Researcher: The target is an XRE family transcriptional regulator from Brevundimonas, possibly just one domain of it: MQAFPQLIAGALREEWGESPSARKAVGLITNANERAVRNWFDGRNGPSGENLVRLIQHSDAVLSAVLRASRRDQLLPAVALMRLKASLQMAIDSLDEAFPSR

The starting binder is a nanobody, numbered sequentially rather than by an antibody scheme: QVQLQESGGGLVQAGGSLRLSCAASGSSISNSVMGWYRQAPGKQRELVAHSFSGDKPNYADSVKGRFTISRDNAKNTVYLQMNSLKPEDTAVYYCNAIIKLASGEWSEYWGQGTQVTVSS

Predicted starting complex, target first:
Amino acid sequence: MQAFPQLIAGALREEWGESPSARKAVGLITNANERAVRNWFDGRNGPSGENLVRLIQHSDAVLSAVLRASRRDQLLPAVALMRLKASLQMAIDSLDEAFPSR
Amino acid sequence: QVQLQESGGGLVQAGGSLRLSCAASGSSISNSVMGWYRQAPGKQRELVAHSFSGDKPNYADSVKGRFTISRDNAKNTVYLQMNSLKPEDTAVYYCNAIIKLASGEWSEYWGQGTQVTVSS
């Protein structure tokens, strides 16, 4: 298993990229300062537990990395199904807007 | 092409209120980090408030309790309600958006700014 900071850095880069805008977005989402966020992206430090929860709320990549590292891979299909359900609901909503009943 | 257009600035007496609007075009704000910044003459631009989906908004200490950020996703617009205005709030106010592009990259956009002047 990768060290925790490297695990999270990989997930952040997968979700957000490595640009200054990506780091700014993550800083605003977590209310963390720019140095802390840069250290997360560089794999030098991991986020606190509270900040990890906030990152999971906004990133399936971070959630998946944590599930794999926790040996809870059995939950990944459920995450995929929930994502599919959400996507299908968005498609249904779009159709309802285009073809209003009554 | 993402564009942000601020409106609602002006001159107001201390203790008064203003409501700023930021209309976005070229992308939805539903899944973006929206913020308001301000820059007084000779000073650095500073974050005033920011909002992101599902989370409690955040405010600079100097405006907590006086300013409220809100969104109307149907109008693709973000607002800043400014109450109990003080001369120290005099600045150009800028709308900011950080949005995930179709390429998968996150990109930052700014409006041109709107002047708020609070007279004593």

Where does it sit?

Modeller: On a mostly helical surface. Binder V33, H50, F52 and I98 cover a hydrophobic patch formed by target A25, L28 and I29. Around it, CDR2 reaches target R54 and H58, while CDR3 meets target E15, W16, S21 and K24. Every structure and outcome here is a computational prediction, not an assay result.

Researcher: The first design is I98E. In CDR3, I98 rests against target S21, K24 and A25.

Modeller: Computed binding goes down sharply, and no reliable placement emerges. Although target K24 is nearby, glutamate probably pays too much to bury its charge where a hydrocarbon side chain fits.

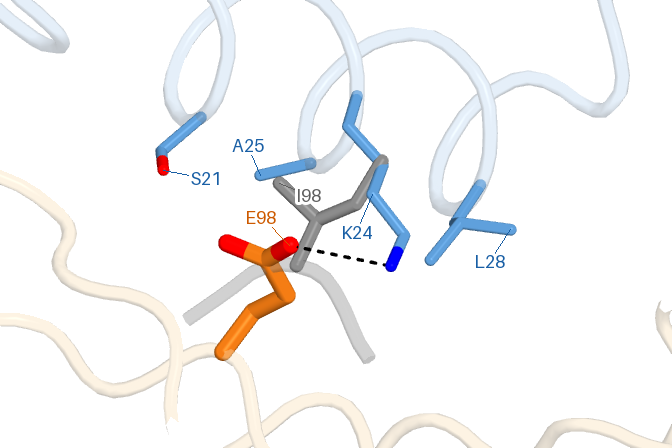
I98E beside target S21, K24, A25 and L28, with the old side chain gray, the new one orange and target residues blue. Dashes in these pictures mark polar contacts in a single prediction; the discussion ignores those that don't recur across predictions.

Researcher: What about G54N? This CDR2 glycine has no lasting contact with the target.

Modeller: Predicted affinity rises, and this design becomes the incumbent. N54 makes no lasting contact either, so the contacts leave the gain unexplained.

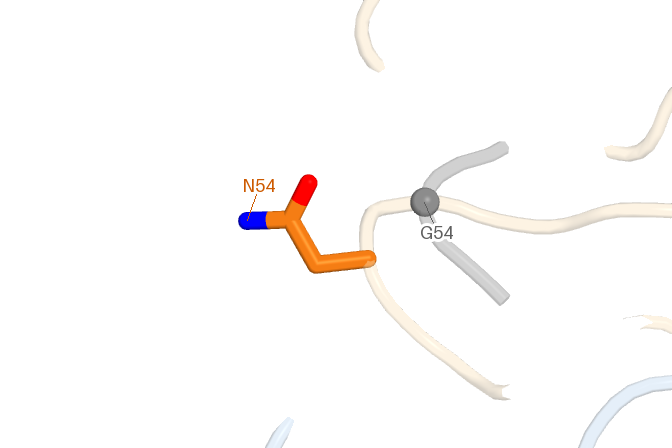
G54N, with no target residue near enough to draw.

Researcher: Next is S30R+N31F+S53P+D55Q. Binder S30 and N31 in CDR1 have no stable partners. In CDR2, S53 grazes target H58 and D55 hydrogen-bonds to it.

Modeller: The set is predicted to stabilize the complex and is carried forward. R30 lies against target Q89 and forms a salt bridge with D93, F31 covers target A86 and M90, and binder S28 now meets target M90 and D93. P53 and Q55 rest on target H58, with Q55 also bonding to target I29's backbone. Binder Y37 and H50 lose their hydrogen bonds. CDR1's new foothold plausibly outweighs that, but no single edit can take the credit.

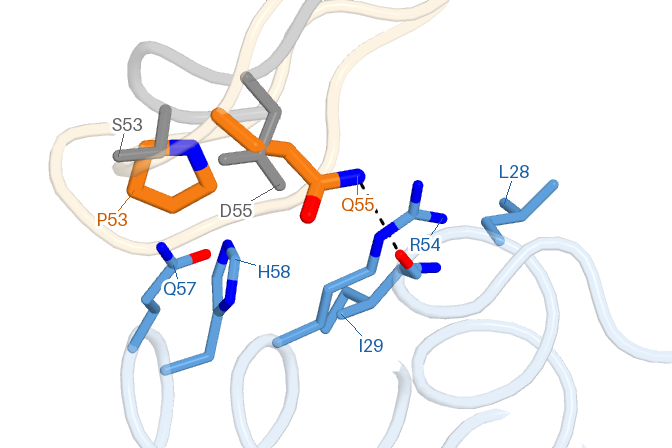
D55Q and S53P with target L28, I29, R54, Q57 and H58.

Researcher: And F52W? F52, in CDR2, sits against target L28 and I29.

Modeller: Predicted affinity falls steeply. The tryptophan additionally reaches target A25 and H58, but binder V33 loses target L28, P53 loses target H58, and N54 loses a hydrogen bond it has by now formed with target Q57's backbone. The larger ring seems to push its neighbours out of place.

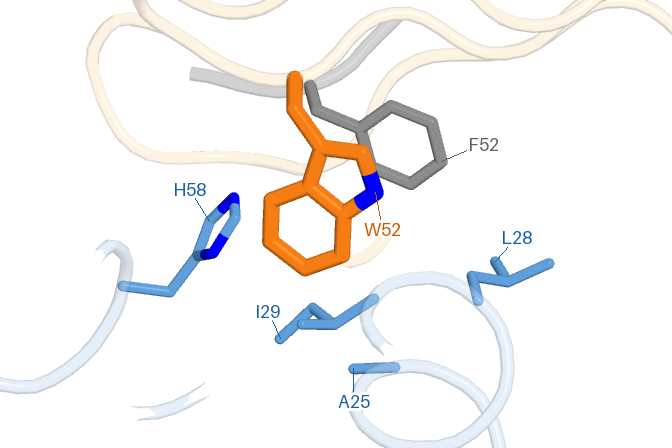
F52W with target A25, L28, I29 and H58.

Researcher: Take R30Q+W106E. R30 pairs with target D93. In CDR3, W106 lies against target W16 and hydrogen-bonds to the backbone of E15.

Modeller: The pair is predicted to destabilize the complex severely, leaving no dependable pose. A salt bridge and an aromatic contact go at once, and the new glutamate may repel target E15. Either edit could be responsible.

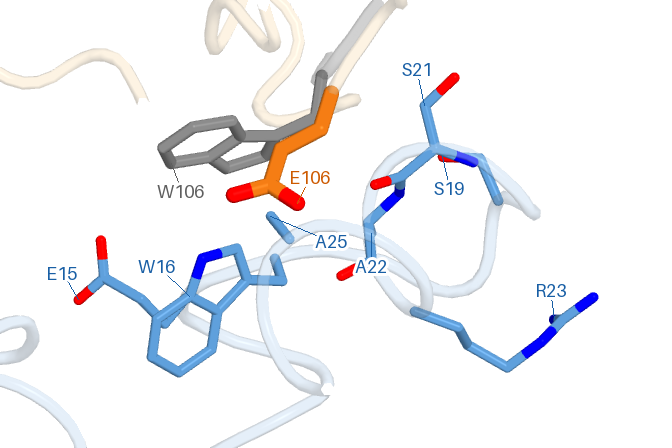
W106E, overlaid on the incumbent's pose, with target residues including E15, W16 and S21.

Researcher: How does F31E+P53I+N54T+K100A fare? F31 covers target A86 and M90, P53 touches target H58, N54 meets target Q57 and H58, and K100 forms a salt bridge with target E15.

Modeller: Computed binding goes far down, and the binder's position becomes uncertain. Putting a charge on a hydrophobic spot and deleting a salt bridge are both plausible costs, though they can't be separated from the CDR2 edits.

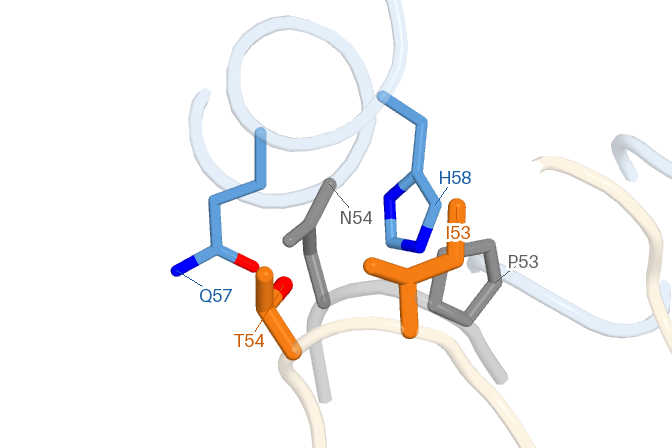
N54T and P53I, overlaid on the incumbent's pose, with target Q57 and H58.

Researcher: What of F31W alone, replacing the ring that covers target A86 and M90?

Modeller: Predicted affinity falls. Tryptophan touches the same residues, but binder S28 loses its contact with target M90. Phenylalanine apparently fills this space well, and extra bulk crowds the loop.

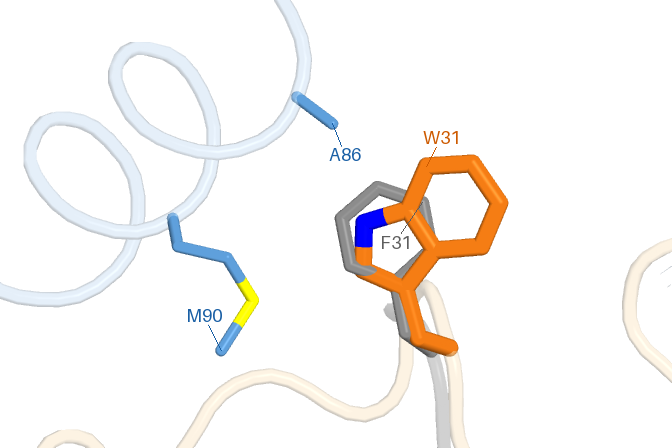
F31W with target A86 and M90.

Researcher: Then K100W+W106L, at the CDR3 residues that engage target E15 and W16.

Modeller: There is a large drop in computed binding, with no trustworthy arrangement of the chains. Tryptophan cannot replace lysine's charge, and leucine has neither the broad ring nor the side-chain hydrogen-bond donor of W106. Hydrophobicity alone probably doesn't satisfy this edge.

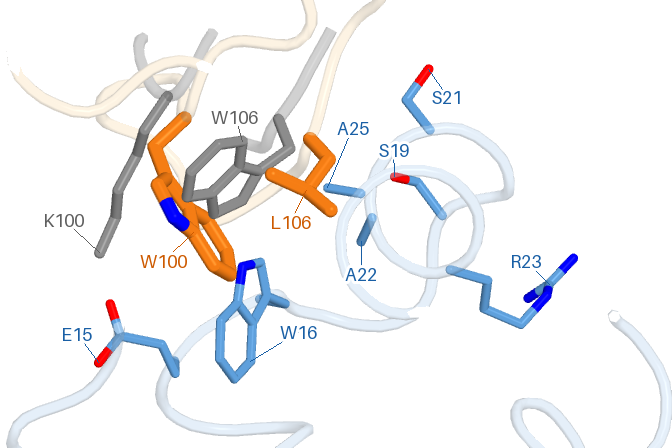
W106L and K100W, overlaid on the incumbent's pose, with target residues including E15, W16 and S21.

Researcher: Consider V33I+N58R. V33, in CDR1, contacts target L28 and I29, while N58, in CDR2, only brushes target L28.

Modeller: Computed binding goes up, giving a new incumbent. I33 extends to target A25, and R58 hydrogen-bonds to target L28's backbone and leans on target N31. Binder I98 gives up target S21. Fuller coverage of the patch and arginine's reach may both help.

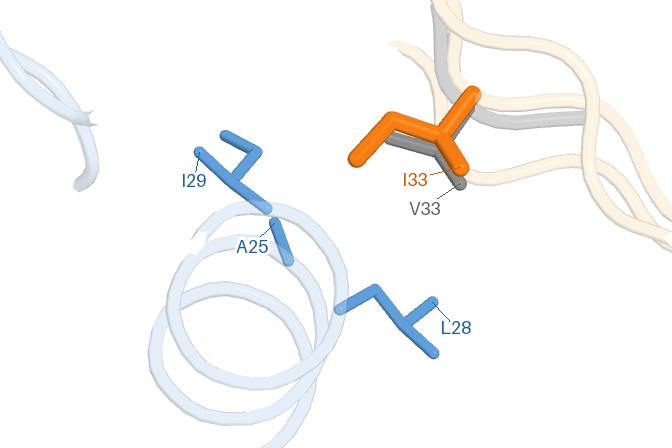
V33I with target A25, L28 and I29.

Researcher: What happens with S32A+S107A? Binder S32 has no regular partner, and S107 just skims target S21.

Modeller: Predicted affinity holds about level, so the incumbent stays. The alanines behave like the serines, suggesting that neither hydroxyl matters much here.

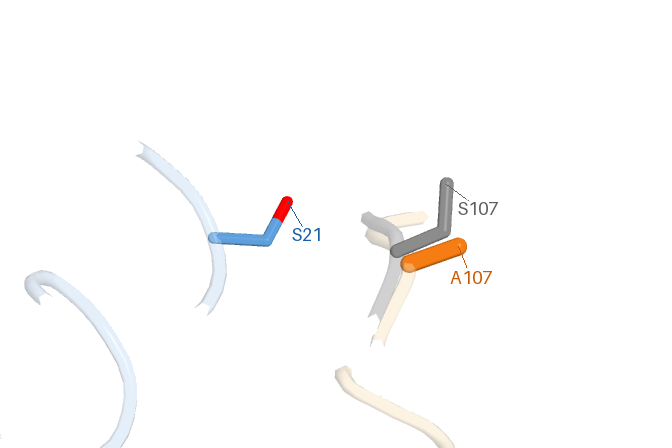
S107A beside target S21.

Researcher: Now I33T+N96S. I33 spans target A25, L28 and I29, and N96, in CDR3, lightly touches target K24.

Modeller: These edits are predicted to destabilize the complex. T33 keeps only target L28, and S96 has no persistent contact. A smaller, polar residue on the hydrophobic patch is the likelier cause, although it isn't isolated.

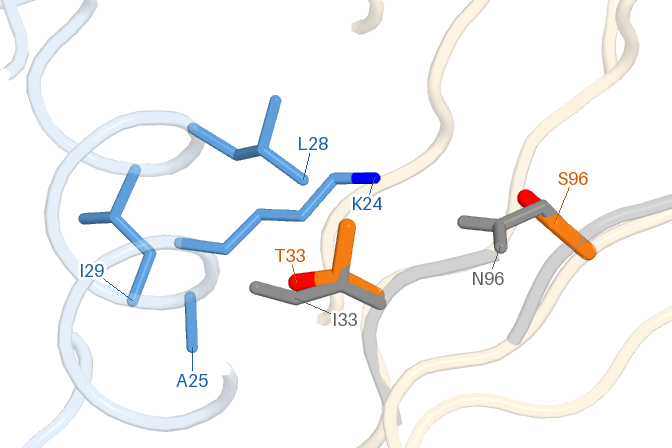
I33T and N96S with target K24, A25, L28 and I29.

Researcher: And K56P, at a CDR2 lysine that stays clear of the target?

Modeller: Computed binding is essentially unchanged, and the edit isn't kept. Proline stays clear too, and the loop seems to tolerate its rigidity.

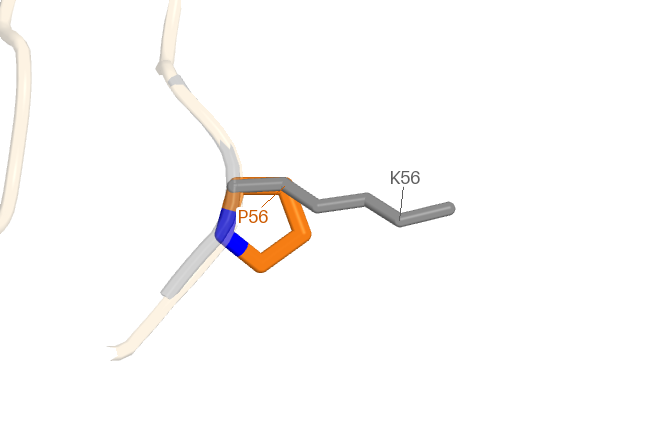
K56P, with no target residue within drawing range.

Researcher: Next, L101R+S107A in CDR3. L101 holds no contact, and S107 grazes target S21.

Modeller: Predicted affinity hardly moves, so the incumbent stands. R101 finds no partner and A107 still grazes target S21. Added charge seems to offer little without something to pair with.

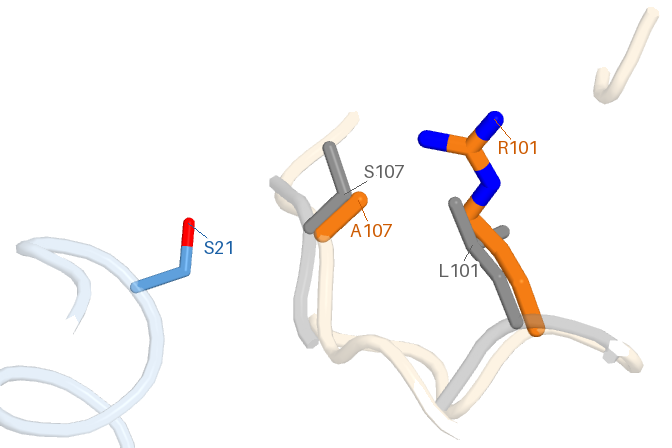
S107A and L101R with target S21.

Researcher: What about S28V+P53F+N54T+E108L? S28 touches target M90 and hydrogen-bonds to D93. P53 and N54 sit at target H58, with N54 also bonding to Q57. E108 forms a salt bridge with target K24 and a backbone hydrogen bond with S21.

Modeller: Predicted affinity falls a long way, and no convincing pose remains. The set strips polar partners from target D93 and K24 and adds bulk beside H58. With all three loops altered, the blame can't be assigned.

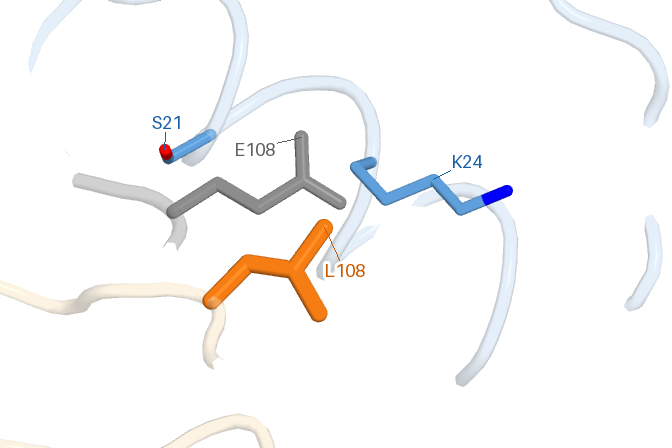
E108L with target S21 and K24.

Researcher: And S107A by itself, at the serine skimming target S21?

Modeller: Computed binding stays about the same, and the edit is left out. Alanine keeps the faint contact. This also suggests that it masks no real effect of S32A or L101R in the earlier pairs.

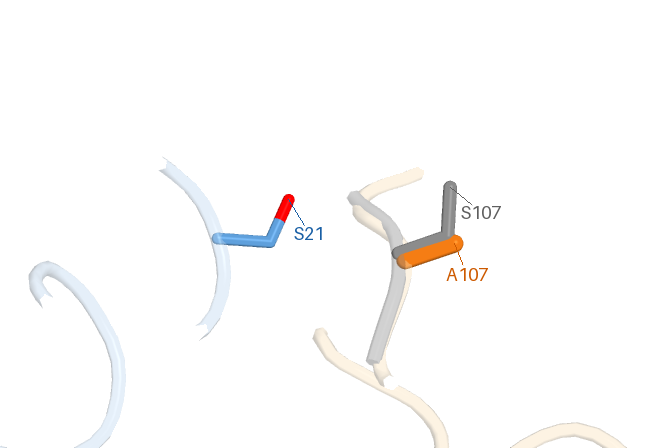
S107A next to target S21.

Researcher: Then R30T. R30 lies along target Q89 and pairs with D93.

Modeller: This single edit is predicted to destabilize the complex strongly. Threonine hydrogen-bonds to target D93, but the salt bridge and the Q89 contact disappear, and binder S28 loses target M90. A short, neutral side chain apparently can't replace arginine's charge and length.

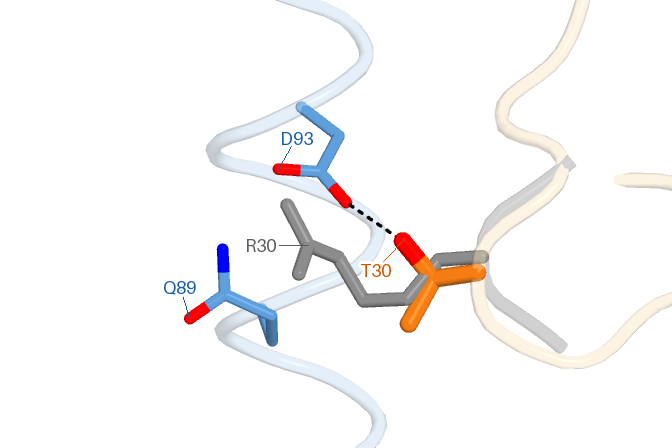
R30T with target Q89 and D93.

Researcher: How about A102P, at a CDR3 residue with no settled target contact?

Modeller: Predicted affinity is about even, and the incumbent remains. Proline makes no contact either, so any stiffening of the loop brings no evident benefit.

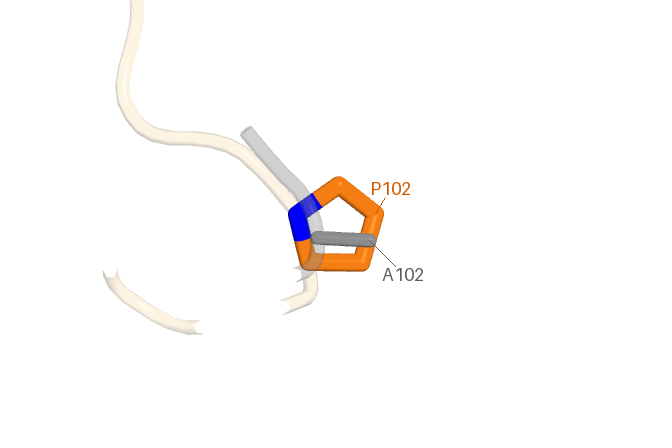
A102P, with no target residue close enough to show.

Researcher: Take R30H+I33L+K100H+W106K. R30 and K100 pair with target D93 and E15, I33 covers the hydrophobic patch, and W106 meets target E15 and W16.

Modeller: Computed binding goes down drastically, without a credible placement. Histidine is shorter and mostly neutral, so both salt bridges probably fail, and lysine lacks W106's ring. Leucine at position 33 can't be judged in such company.

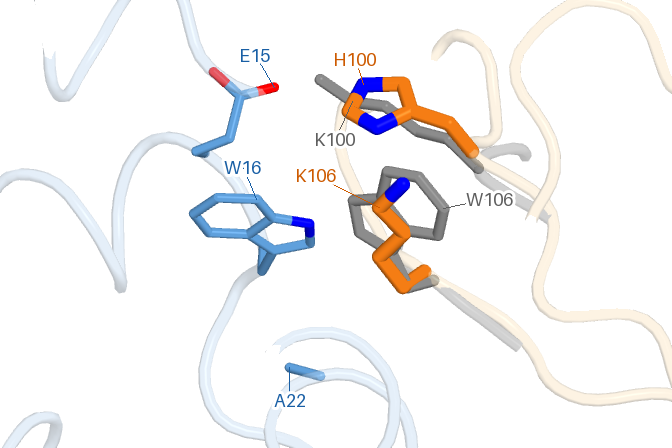
W106K and K100H with target E15, W16 and A22.

Researcher: And R58G? Binder R58 bonds to target L28's backbone and touches target N31.

Modeller: Predicted affinity falls. Glycine loses both interactions, and although framework Y37 regains its hydrogen bond to target K24, that doesn't compensate. This supports a contribution from arginine itself, though glycine may also loosen the backbone.

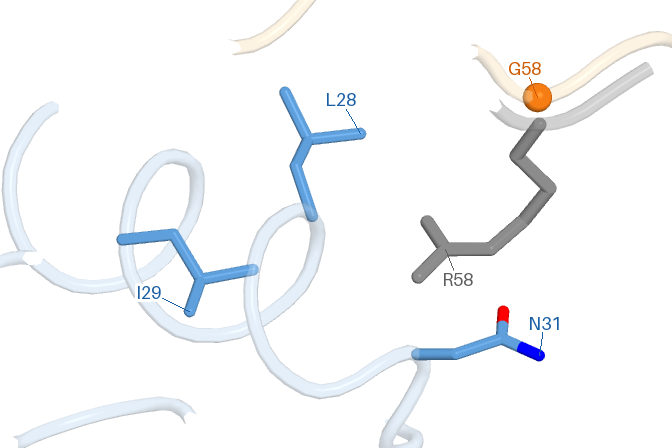
R58G with target L28, I29 and N31.

Researcher: Which design comes out best overall?

Modeller: The incumbent carrying S30R+N31F+V33I+S53P+G54N+D55Q+N58R. Its predicted affinity is far above the start's, though the modelled interface is only moderately certain.

Its sequence is: QVQLQESGGGLVQAGGSLRLSCAASGSSIRFSIMGWYRQAPGKQRELVAHSFPNQKPRYADSVKGRFTISRDNAKNTVYLQMNSLKPEDTAVYYCNAIIKLASGEWSEYWGQGTQVTVSS

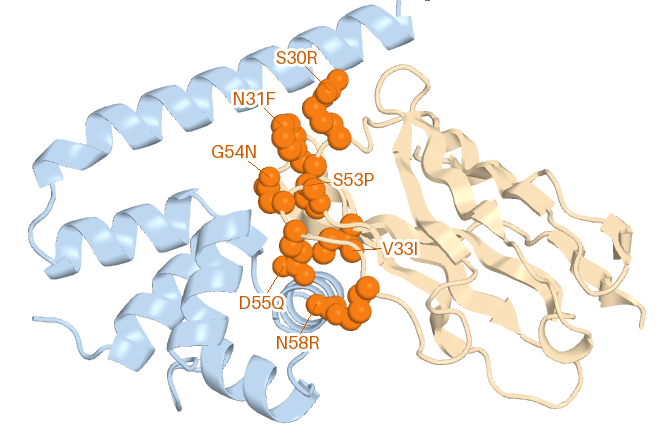
The whole final complex, with the target pale blue, the binder pale orange and side chains that differ from the start as orange spheres.

Researcher: So what does this target want from a binder?

Modeller: The predictions favor a snug hydrophobic centre, with binder I33, F52 and I98 over target A25, L28 and I29. They also favor CDR1 gripping a further helix, with phenylalanine at 31 against target A86 and M90, and long, positive R30 paired with target D93 alongside S28.

In CDR2, the favored design has P53, N54 and Q55 around target H58, with N54, Q55 and R58 hydrogen-bonding to the target's backbone. In CDR3, it keeps K100 and E108 opposite the charges of target E15 and K24, and aromatic W106 against target W16. The support for P53, Q55 and those three CDR3 residues comes only from contacts and combined edits.

The predictions disfavor a negative charge at binder 98, tryptophan at 31 or 52, threonine at 30, glycine at 58 and probably a small polar residue at 33. The edits tried at binder 32, 56, 101, 102 and 107, which have little or no contact with the target, make no clear difference to computed binding.